# Mutating a nanobody against an MD-2-related lipid-recognition protein

The target was the MD-2-related lipid-recognition domain-containing protein from Rhipicephalinae.

Target sequence: MFPQFYTGGDFKEVRVNPCTQLPCNFERGKSVGIEVDFTPEANFDRLQATFKGELTPGTWLPLPGFKKNACAKSGLECPLEAGKQYTFSKQISVLPSFPTLEIKAEVRLKAGNGTTIFCFYVPVKIV

Starting nanobody, numbered sequentially along the chain: QVQLVESGGGLVQPGGSLRLSCAASGFTSSSFAMGWFRQDPGKEREFVAALRWSSGSTAYADSVKGRFTISRDNAKNTLYLQMNNPKPEDTAVYYCARSAFNSISSLAEYYQYWGQGTQVTVSS

In silico complex, binder last:
């Protein structure tokens, strides 16, 4: 199922820019912005975000250089308070060396207690 | 709480017209996409049309292009599907859907909120 909620919270909007129609064109040498509005179900701390691409079925590789600590430079202030609305924000650098591919990209936010707060996929075309 | 309620379904003759409505509530922003899907029993939902709420940009399945028109009324928070010149192949349960993404998609998996559906029957 995609996109989906996990037990850690509810997300309301995913904004990918530039992207008006899926799959999103990720242009080599450029950046893409991702914002997620969500409301955590509990208090959470020690947040980690991951960004991975599915290169072949079942084979996921993390984005080189993506910083996992979501308590910094992500628009979030840790700890998160249950019931409060937040906006997660990250810029994704599309390296000039990336191959031309159509892939599924996974965006995940996890708390230190192992709870997934949100997880969703973005269909991507690297151009 | 987001709610989507379809109306306007029913029996229509080929070559006639029918307009479906989807009343939406519980939304607080305009950064989303909405669409219409349709489904026969035992089959997967099929894309019909989608609209990006903020800009009004649209996309249509090839099978309905030129015959169906998706539109919206911001003041009423209502999505429409104008079905002109329907064919027997258009017979289905029609679902209104809303995406969390600000981008339109023909894939049902990108829509998180769904209405209960309204039956459209195109008879000979």
């Amino acid at each position: 199922m995609f996109p989906q909620f996990y037990t850690g919270g509810d997300f309301k909007e995913v904004r990918v820019n530039p992207c008006t129609q899926l799959p999103c064109n990720f242009e080599r040498g450029k950046s893409v912005g991702i914002e997620v509005d969500f409301t955590p179900e509990a208090n959470f701390d020690r947040l980690q975000a991951t960004f991975k691409g599915e290169l072949t079925p079942g084979t996921w590789l993390p984005l080189p250089g993506f910083k996992k600590n979501a308590c910094a430079k992500s628009g979030l202030e840790c700890p998160l308070e249950a019931g409060k609305q937040y906006t997660f924000s990250k810029q994704i650098s599309v390296l000039p060396s990336f191959p031309t591919l159509e892939i599924k990209a996974e965006v995940r936010l996890k708390a230190g207690n192992g709870t997934t707060i949100f997880c969703f996929y973005v269909p991507v075309k690297i151009v | 709480q987001v709610q989507l309620v379809e109306s306007g379904g029913g029996l229509v003759q080929p070559g006639g017209s029918l307009r479906l409505s989807c009343a939406a509530s519980g939304f607080t922003s305009s950064s989303f996409a909405m669409g219409w899907f349709r489904q026969d029993p035992g089959k997967e939902r099929e894309f019909v049309a989608a609209l990006r709420w903020s800009s009004g940009s649209t996309a249509y399945a090839d099978s309905v292009k030129g015959r169906f028109t998706i539109s919206r009324d911001n003041a009423k928070n209502t999505l429409y599907l104008q079905m002109n010149n329907p064919k027997p192949e258009d017979t289905a349960v029609y679902y209104c859907a809303r995406s969390a993404f600000n981008s339109i998609s023909s894939l049902a998996e990108y829509y998180q909120y769904w209405g209960q559906g309204t039956q459209v029957t195109v008879s000979s």

Nothing here was measured; every structure and every effect on binding was predicted.

## CDR1 and the far end of CDR3

Design 1 made S29R in CDR1, where Ser29 hydrogen-bonded to target Glu13. The variant was annotated as affinity-preserving in the prediction, and the starting nanobody remained the current lead. Arg29 lay against target Glu13 and Arg15 and formed a salt bridge with Asp37, a gain perhaps cancelled by repulsion from Arg15.

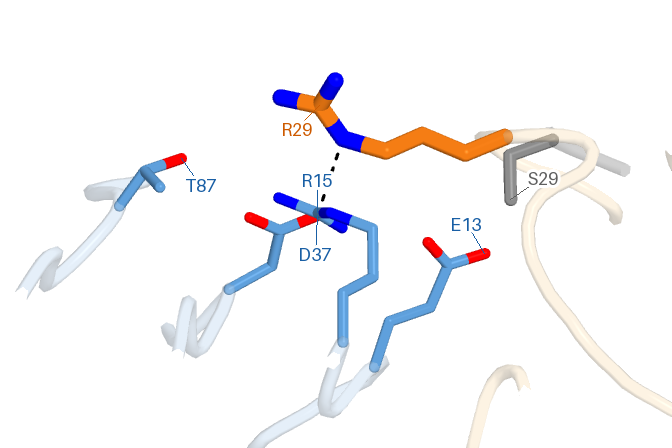
S29R, with the old side chain gray, the new one orange, and target Glu13, Arg15, Asp37 and Thr87 blue. These views use one predicted model apiece and draw its polar contacts as dashes; only those that persist from model to model count as bonds in the text.

Design 2 made E109L in CDR3, where Glu109 only grazed target Phe2 and Pro3. E109L greatly weakened predicted binding and was dropped. The variant could not be placed reliably, and such faint original contacts did not explain the loss.

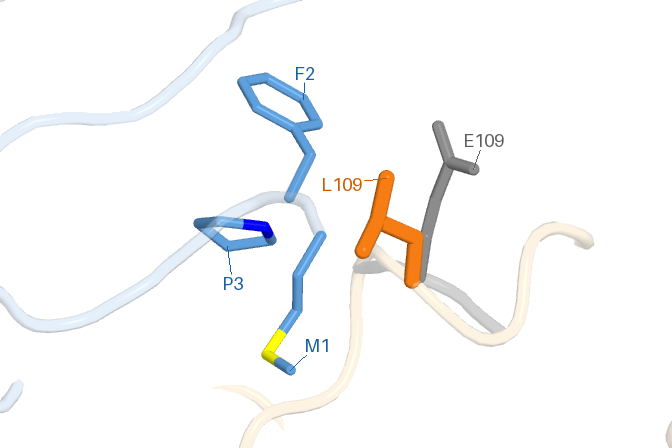
E109L laid onto the earlier pose, near target Met1, Phe2 and Pro3.

Design 3 changed the same peripheral glutamate to its amide, E109Q. Predicted binding went down sharply, with no dependable pose. Since glutamine has nearly the same shape, the charge may have mattered, and Glu109 stayed.

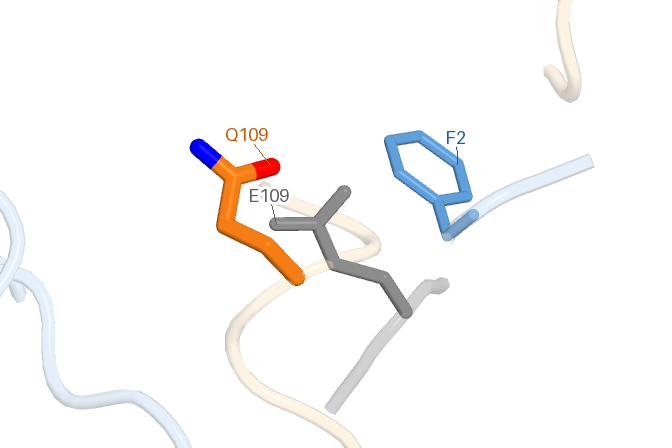
E109Q beside target Phe2.

Design 4 tried S29T at the serine bonded to target Glu13. Against the current lead, it was predicted to be an essentially unchanged binder and was not kept. Thr29 preserved the hydrogen bond, and its added packing on Glu13 apparently counted for little.

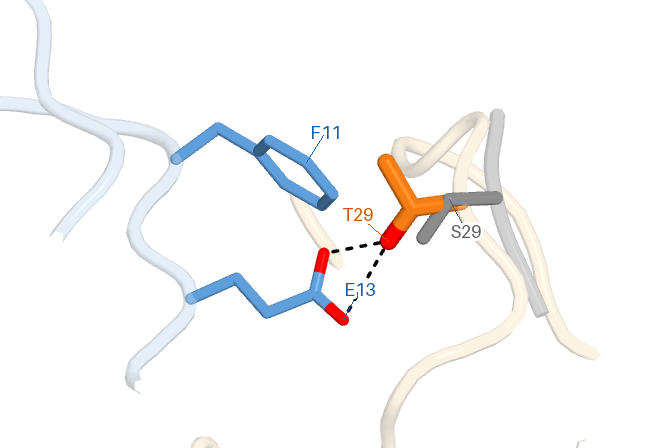
S29T with target Phe11 and Glu13.

## CDR3 along the target's strand and loop

Design 5 combined R98H and S103T. Binder Arg98 formed a salt bridge with target Glu13, while Ser103 lay along the target loop from Cys19 to Leu22, hydrogen-bonded to the Cys19 backbone. The variant was annotated as strongly affinity-lowering in the prediction and discarded. Its pose was uncertain, and neither mutation could be singled out.

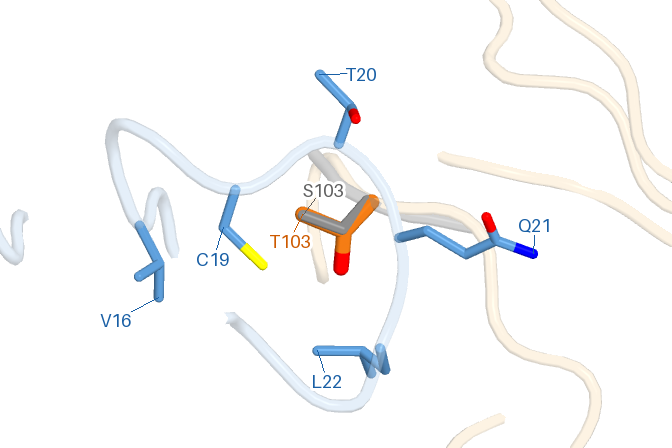
S103T with target Val16 and the Cys19 to Leu22 loop.

Design 6 made A100V. Binder Ala100 touched target Phe11 and shared a backbone hydrogen bond with Val14. A100V improved predicted binding and gave the new lead. Val100 kept both contacts and also reached target Lys12, probably filling more space against the strand. Binder Ser30 took over hydrogen bonding to target Glu13 from Ser29, and the Arg98 salt bridge disappeared.

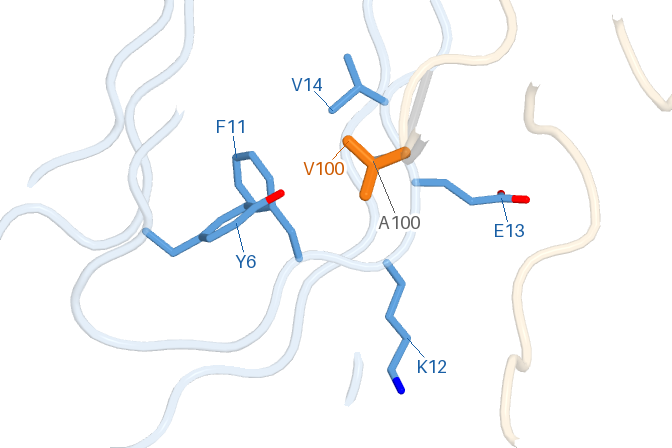
A100V with target Tyr6 and Phe11 to Val14.

Design 7 paired Y110R with Y113L in CDR3. Tyr110 rested on target Leu22 and Pro123, while Tyr113 just brushed target Phe11. Computed binding went down steeply, and both tyrosines stayed. No trustworthy pose emerged. A charge may have suited that nonpolar patch poorly, though Y113L could also have been responsible.

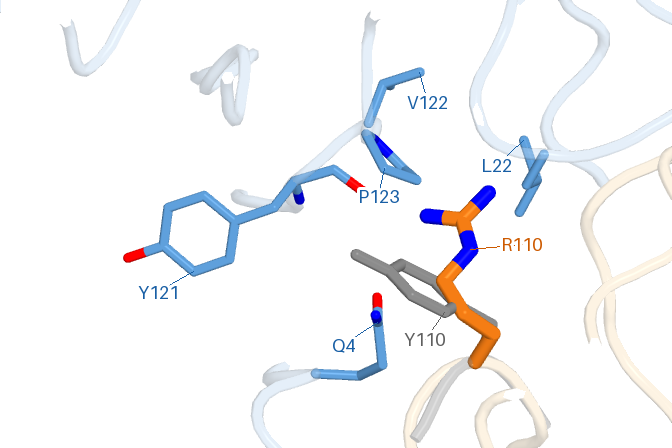
Y110R laid onto the earlier pose, near target Leu22, Tyr121 and Pro123.

Design 8 combined S103Q and I104T. Binder Ser103 still bonded to target Cys19, and Ile104 lay against target Gln21, pairing its backbone with those of Thr20 and Leu22. Against the current lead, this was predicted to be a far poorer binder and was dropped. With no reliable pose, crowding at 103 and lost packing at 104 remained guesses.

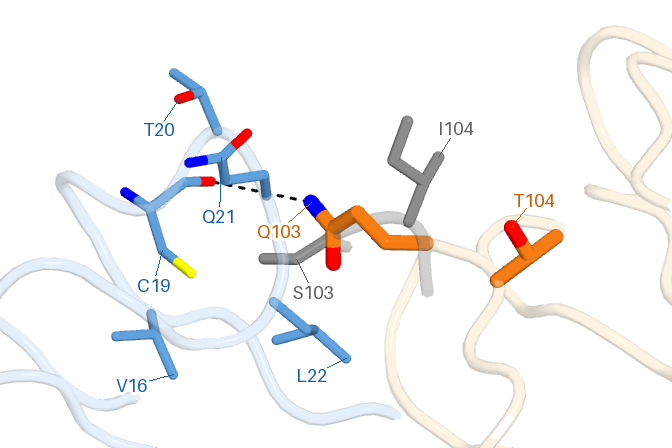
S103Q and I104T with target Val16 and Cys19 to Leu22.

## CDR1 beside target Glu13 and Arg15

Design 9 made S31N, where the backbone of binder Ser31 hydrogen-bonded to target Glu13. The prediction marked the variant as affinity-enhancing, and S31N joined A100V in the lead. Asn31 bonded to Glu13 and leaned on target Arg15; a neutral amide plausibly suited these adjacent opposite charges. Binder Ser29 replaced Ser30 as a Glu13 partner, and Tyr110 gained a hydrogen bond to the target's Tyr121 backbone.

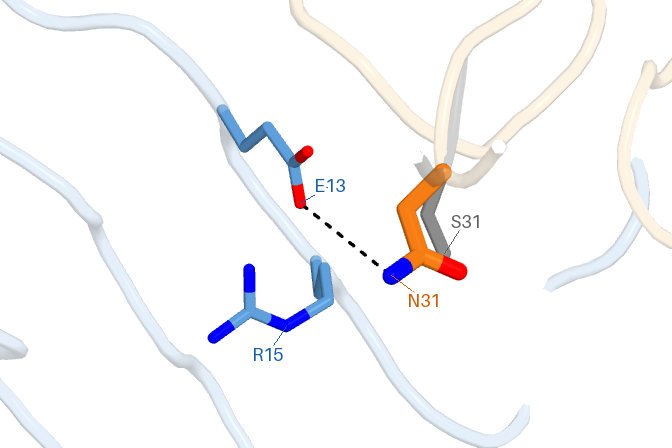
S31N with target Glu13 and Arg15.

Design 10 combined N31R, replacing that amide, with Q112L in CDR3, where Gln112 touched target Phe5. The pair greatly weakened predicted binding and was set aside. Leu112 still touched Phe5. Arg31 formed a salt bridge with target Glu13 but sat close to Arg15, so repulsion was a possible, unisolated cause.

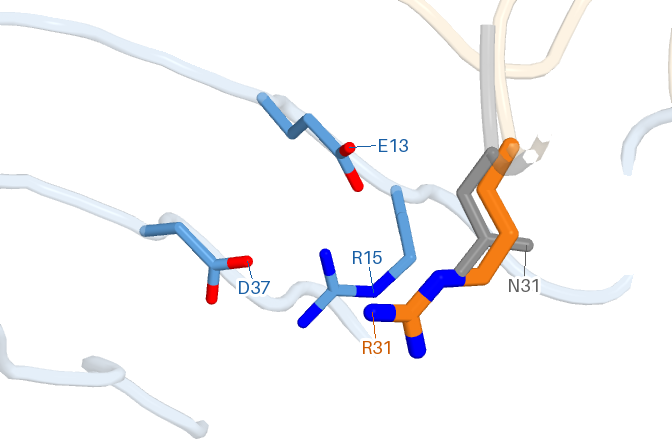
N31R with target Glu13, Arg15 and Asp37.

## CDR2 and CDR3 around target Val14, Thr20 and Leu22

Design 11 paired S103R with Y110N, changing the serine on the target loop and the tyrosine that contacted target Leu22, Tyr121 and Pro123. Predicted binding went far down, and the lead stood. Arg103 bonded to the backbones of target Cys19 and Thr20, but the pose shifted and Asn110 lacked the Tyr121 bond. Either arginine's bulk or the missing ring could have displaced the binder.

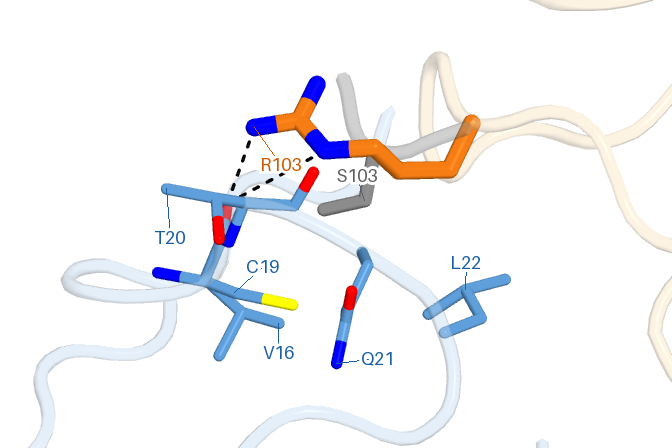
S103R with target Val16 and Cys19 to Leu22.

Design 12 combined R52L in CDR2 with Y113F. Binder Arg52 lay against target Thr20, and Tyr113 skimmed target Phe11. Relative to the current lead, the variant was predicted to be a much poorer binder and was rejected. Leu52 still touched Thr20, while Phe113 made no steady contact. Binder Ile104 lost its packing on target Gln21, and Tyr110 its hydrogen bond, suggesting a disturbed CDR3.

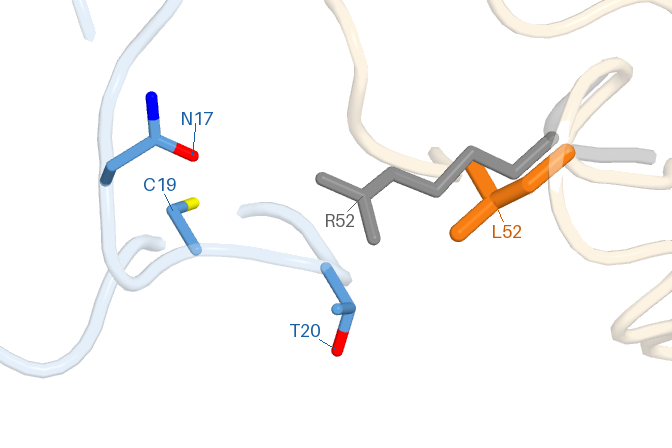
R52L with target Asn17, Cys19 and Thr20.

Design 13 made F101L in CDR3, where Phe101 nestled against target Phe5, Val14 and Phe120. The variant was annotated as lowering predicted affinity and was not adopted. Leu101 touched target Val14 and Leu22 but neither phenylalanine, so lost ring packing may have mattered in this background.

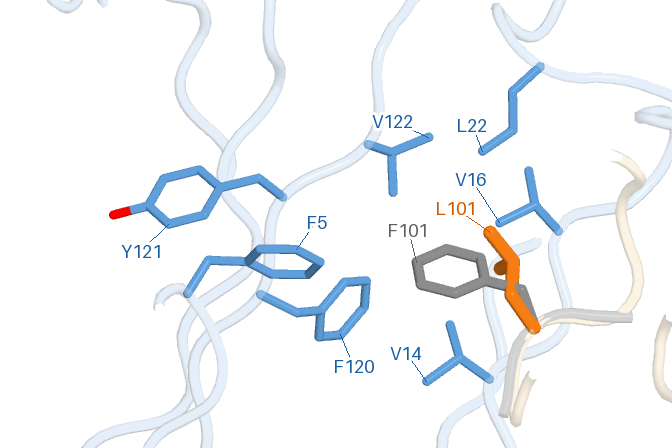
F101L with target Phe5, Val14, Leu22 and Phe120.

Design 14 paired R52L, beside target Thr20, with S103V, at the serine bonded to target Cys19. Together they improved predicted binding, and both entered the lead. Leu52 kept the Thr20 contact. Val103 gave up the hydrogen bond but packed along the whole target stretch from Cys19 to Leu22, while binder Asn102 regained a bond to target Asn17. Compact nonpolar packing seemed to suit the loop, although neither mutation was tested alone.

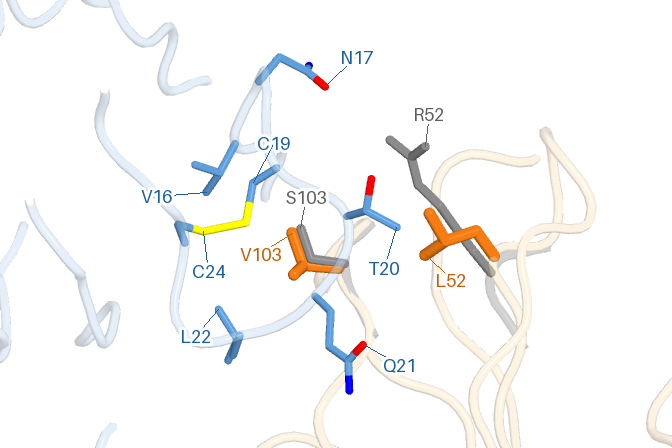
S103V and R52L with target Asn17, Cys19 to Leu22, and Cys24.

Design 15 made I104F, at the isoleucine that touched target Gln21 and paired with the Thr20 and Leu22 backbones. Modelled binding went down drastically, so Ile104 stayed. No credible pose was found; trading a beta-branched side chain for a bulky ring may have upset the backbone pairing.

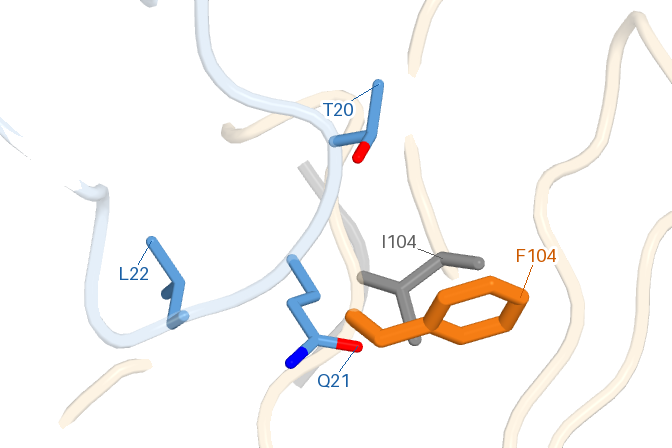
I104F with target Thr20, Gln21 and Leu22.

Design 16 combined F101L and S106T in CDR3. Phe101 now touched target Val14 and Phe120, while binder Ser106 had no lasting contact. Against the current lead, this was predicted to be a better binder, and both mutations were kept. Leu101 touched only Val14, and Thr106 grazed target Gln21, which did not explain the gain. Since F101L alone had fared worse earlier, S106T or the changed background may have made the difference.

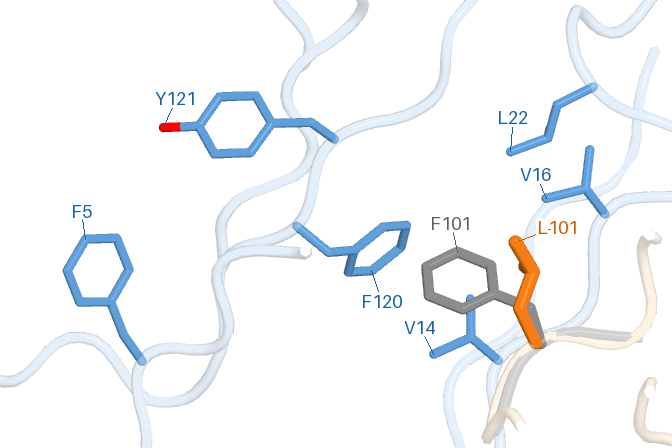
F101L with target Phe5, Val14, Val16 and Phe120.

## CDR3 near the target's amino terminus

Design 17 made V100M. Binder Val100 touched target Lys12 and paired with the Val14 backbone. The prediction classed the variant as affinity-preserving, and valine stayed. Met100 kept those contacts and added target Pro3 and Phe11, a gain possibly offset by the cost of ordering a flexible side chain.

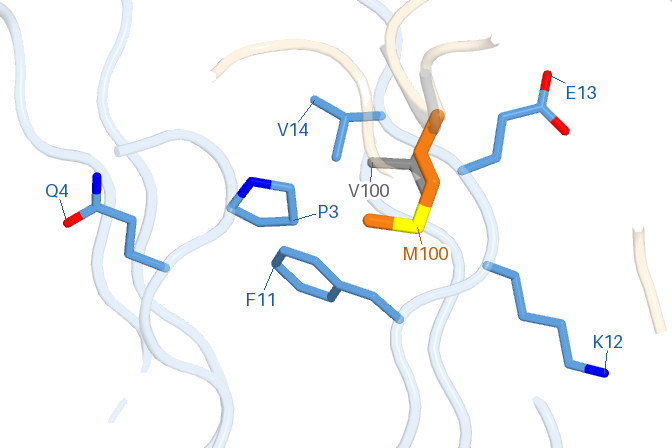
V100M with target Pro3, Phe11, Lys12 and Val14.

Design 18 paired S105I with E109Y. Binder Ser105 rested on target Leu22, and Glu109 brushed target Phe2. The pair severely weakened predicted binding and was dropped. Its pose was unresolved. The loss echoed the earlier Glu109 replacements, though S105I may have contributed.

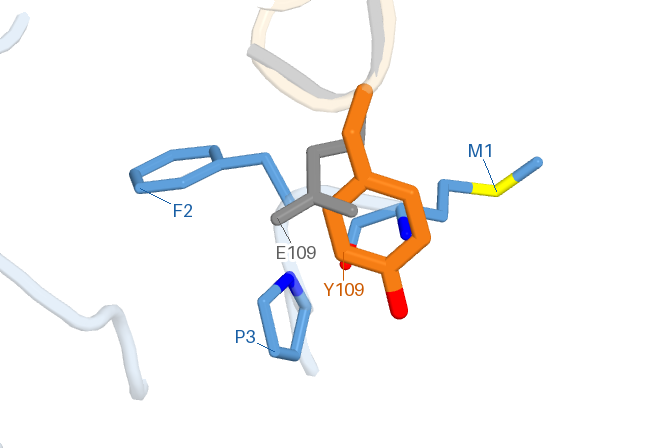
E109Y laid onto the earlier pose, near target Met1, Phe2 and Pro3.

## The whole interface

Design 16 was the best overall, carrying S31N, R52L, A100V, F101L, S103V and S106T. Its interface was confidently modelled, and its predicted binding far exceeded that of the starting nanobody.

Final sequence: QVQLVESGGGLVQPGGSLRLSCAASGFTSSNFAMGWFRQDPGKEREFVAALLWSSGSTAYADSVKGRFTISRDNAKNTLYLQMNNPKPEDTAVYYCARSVLNVISTLAEYYQYWGQGTQVTVSS

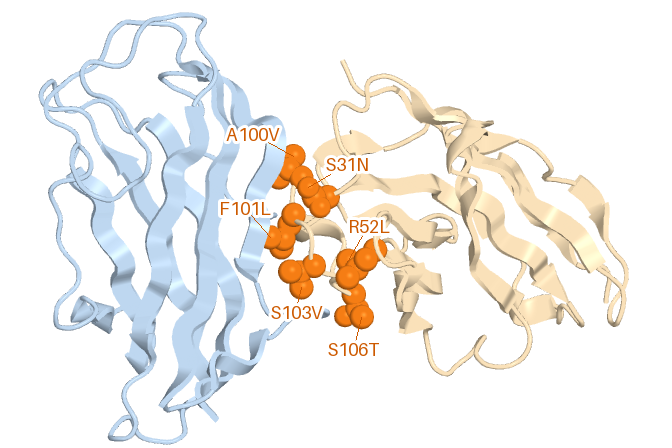
The final complex, with the target pale blue, the binder pale orange and the mutated side chains as orange spheres.

The predictions favored a CDR3 that paired its backbone with the target's, through binder positions 100 and 102 at target Val14 and position 104 at target Thr20 and Leu22. On that frame they favored valine or methionine at 100, isoleucine at 104, and valine at 103 together with leucine at 52. Position 101 covered target Val14 with a nonpolar side chain, leucine being favored only alongside Thr106 in the later background. Binder Asn102, never varied, bonded to target Val16 and Asn17, while binder Ser105 and Tyr110 covered target Leu22. In CDR1, neutral hydrogen-bonding residues suited target Glu13: serine or threonine at 29 and asparagine at 31.

The predictions disfavored phenylalanine at 104 and every tested replacement of Glu109, despite its faint contacts. They also disfavored paired mutations that put arginine at 31, placed a long side chain at 103, or removed Tyr110 or Tyr113, although the individual costs were never separated.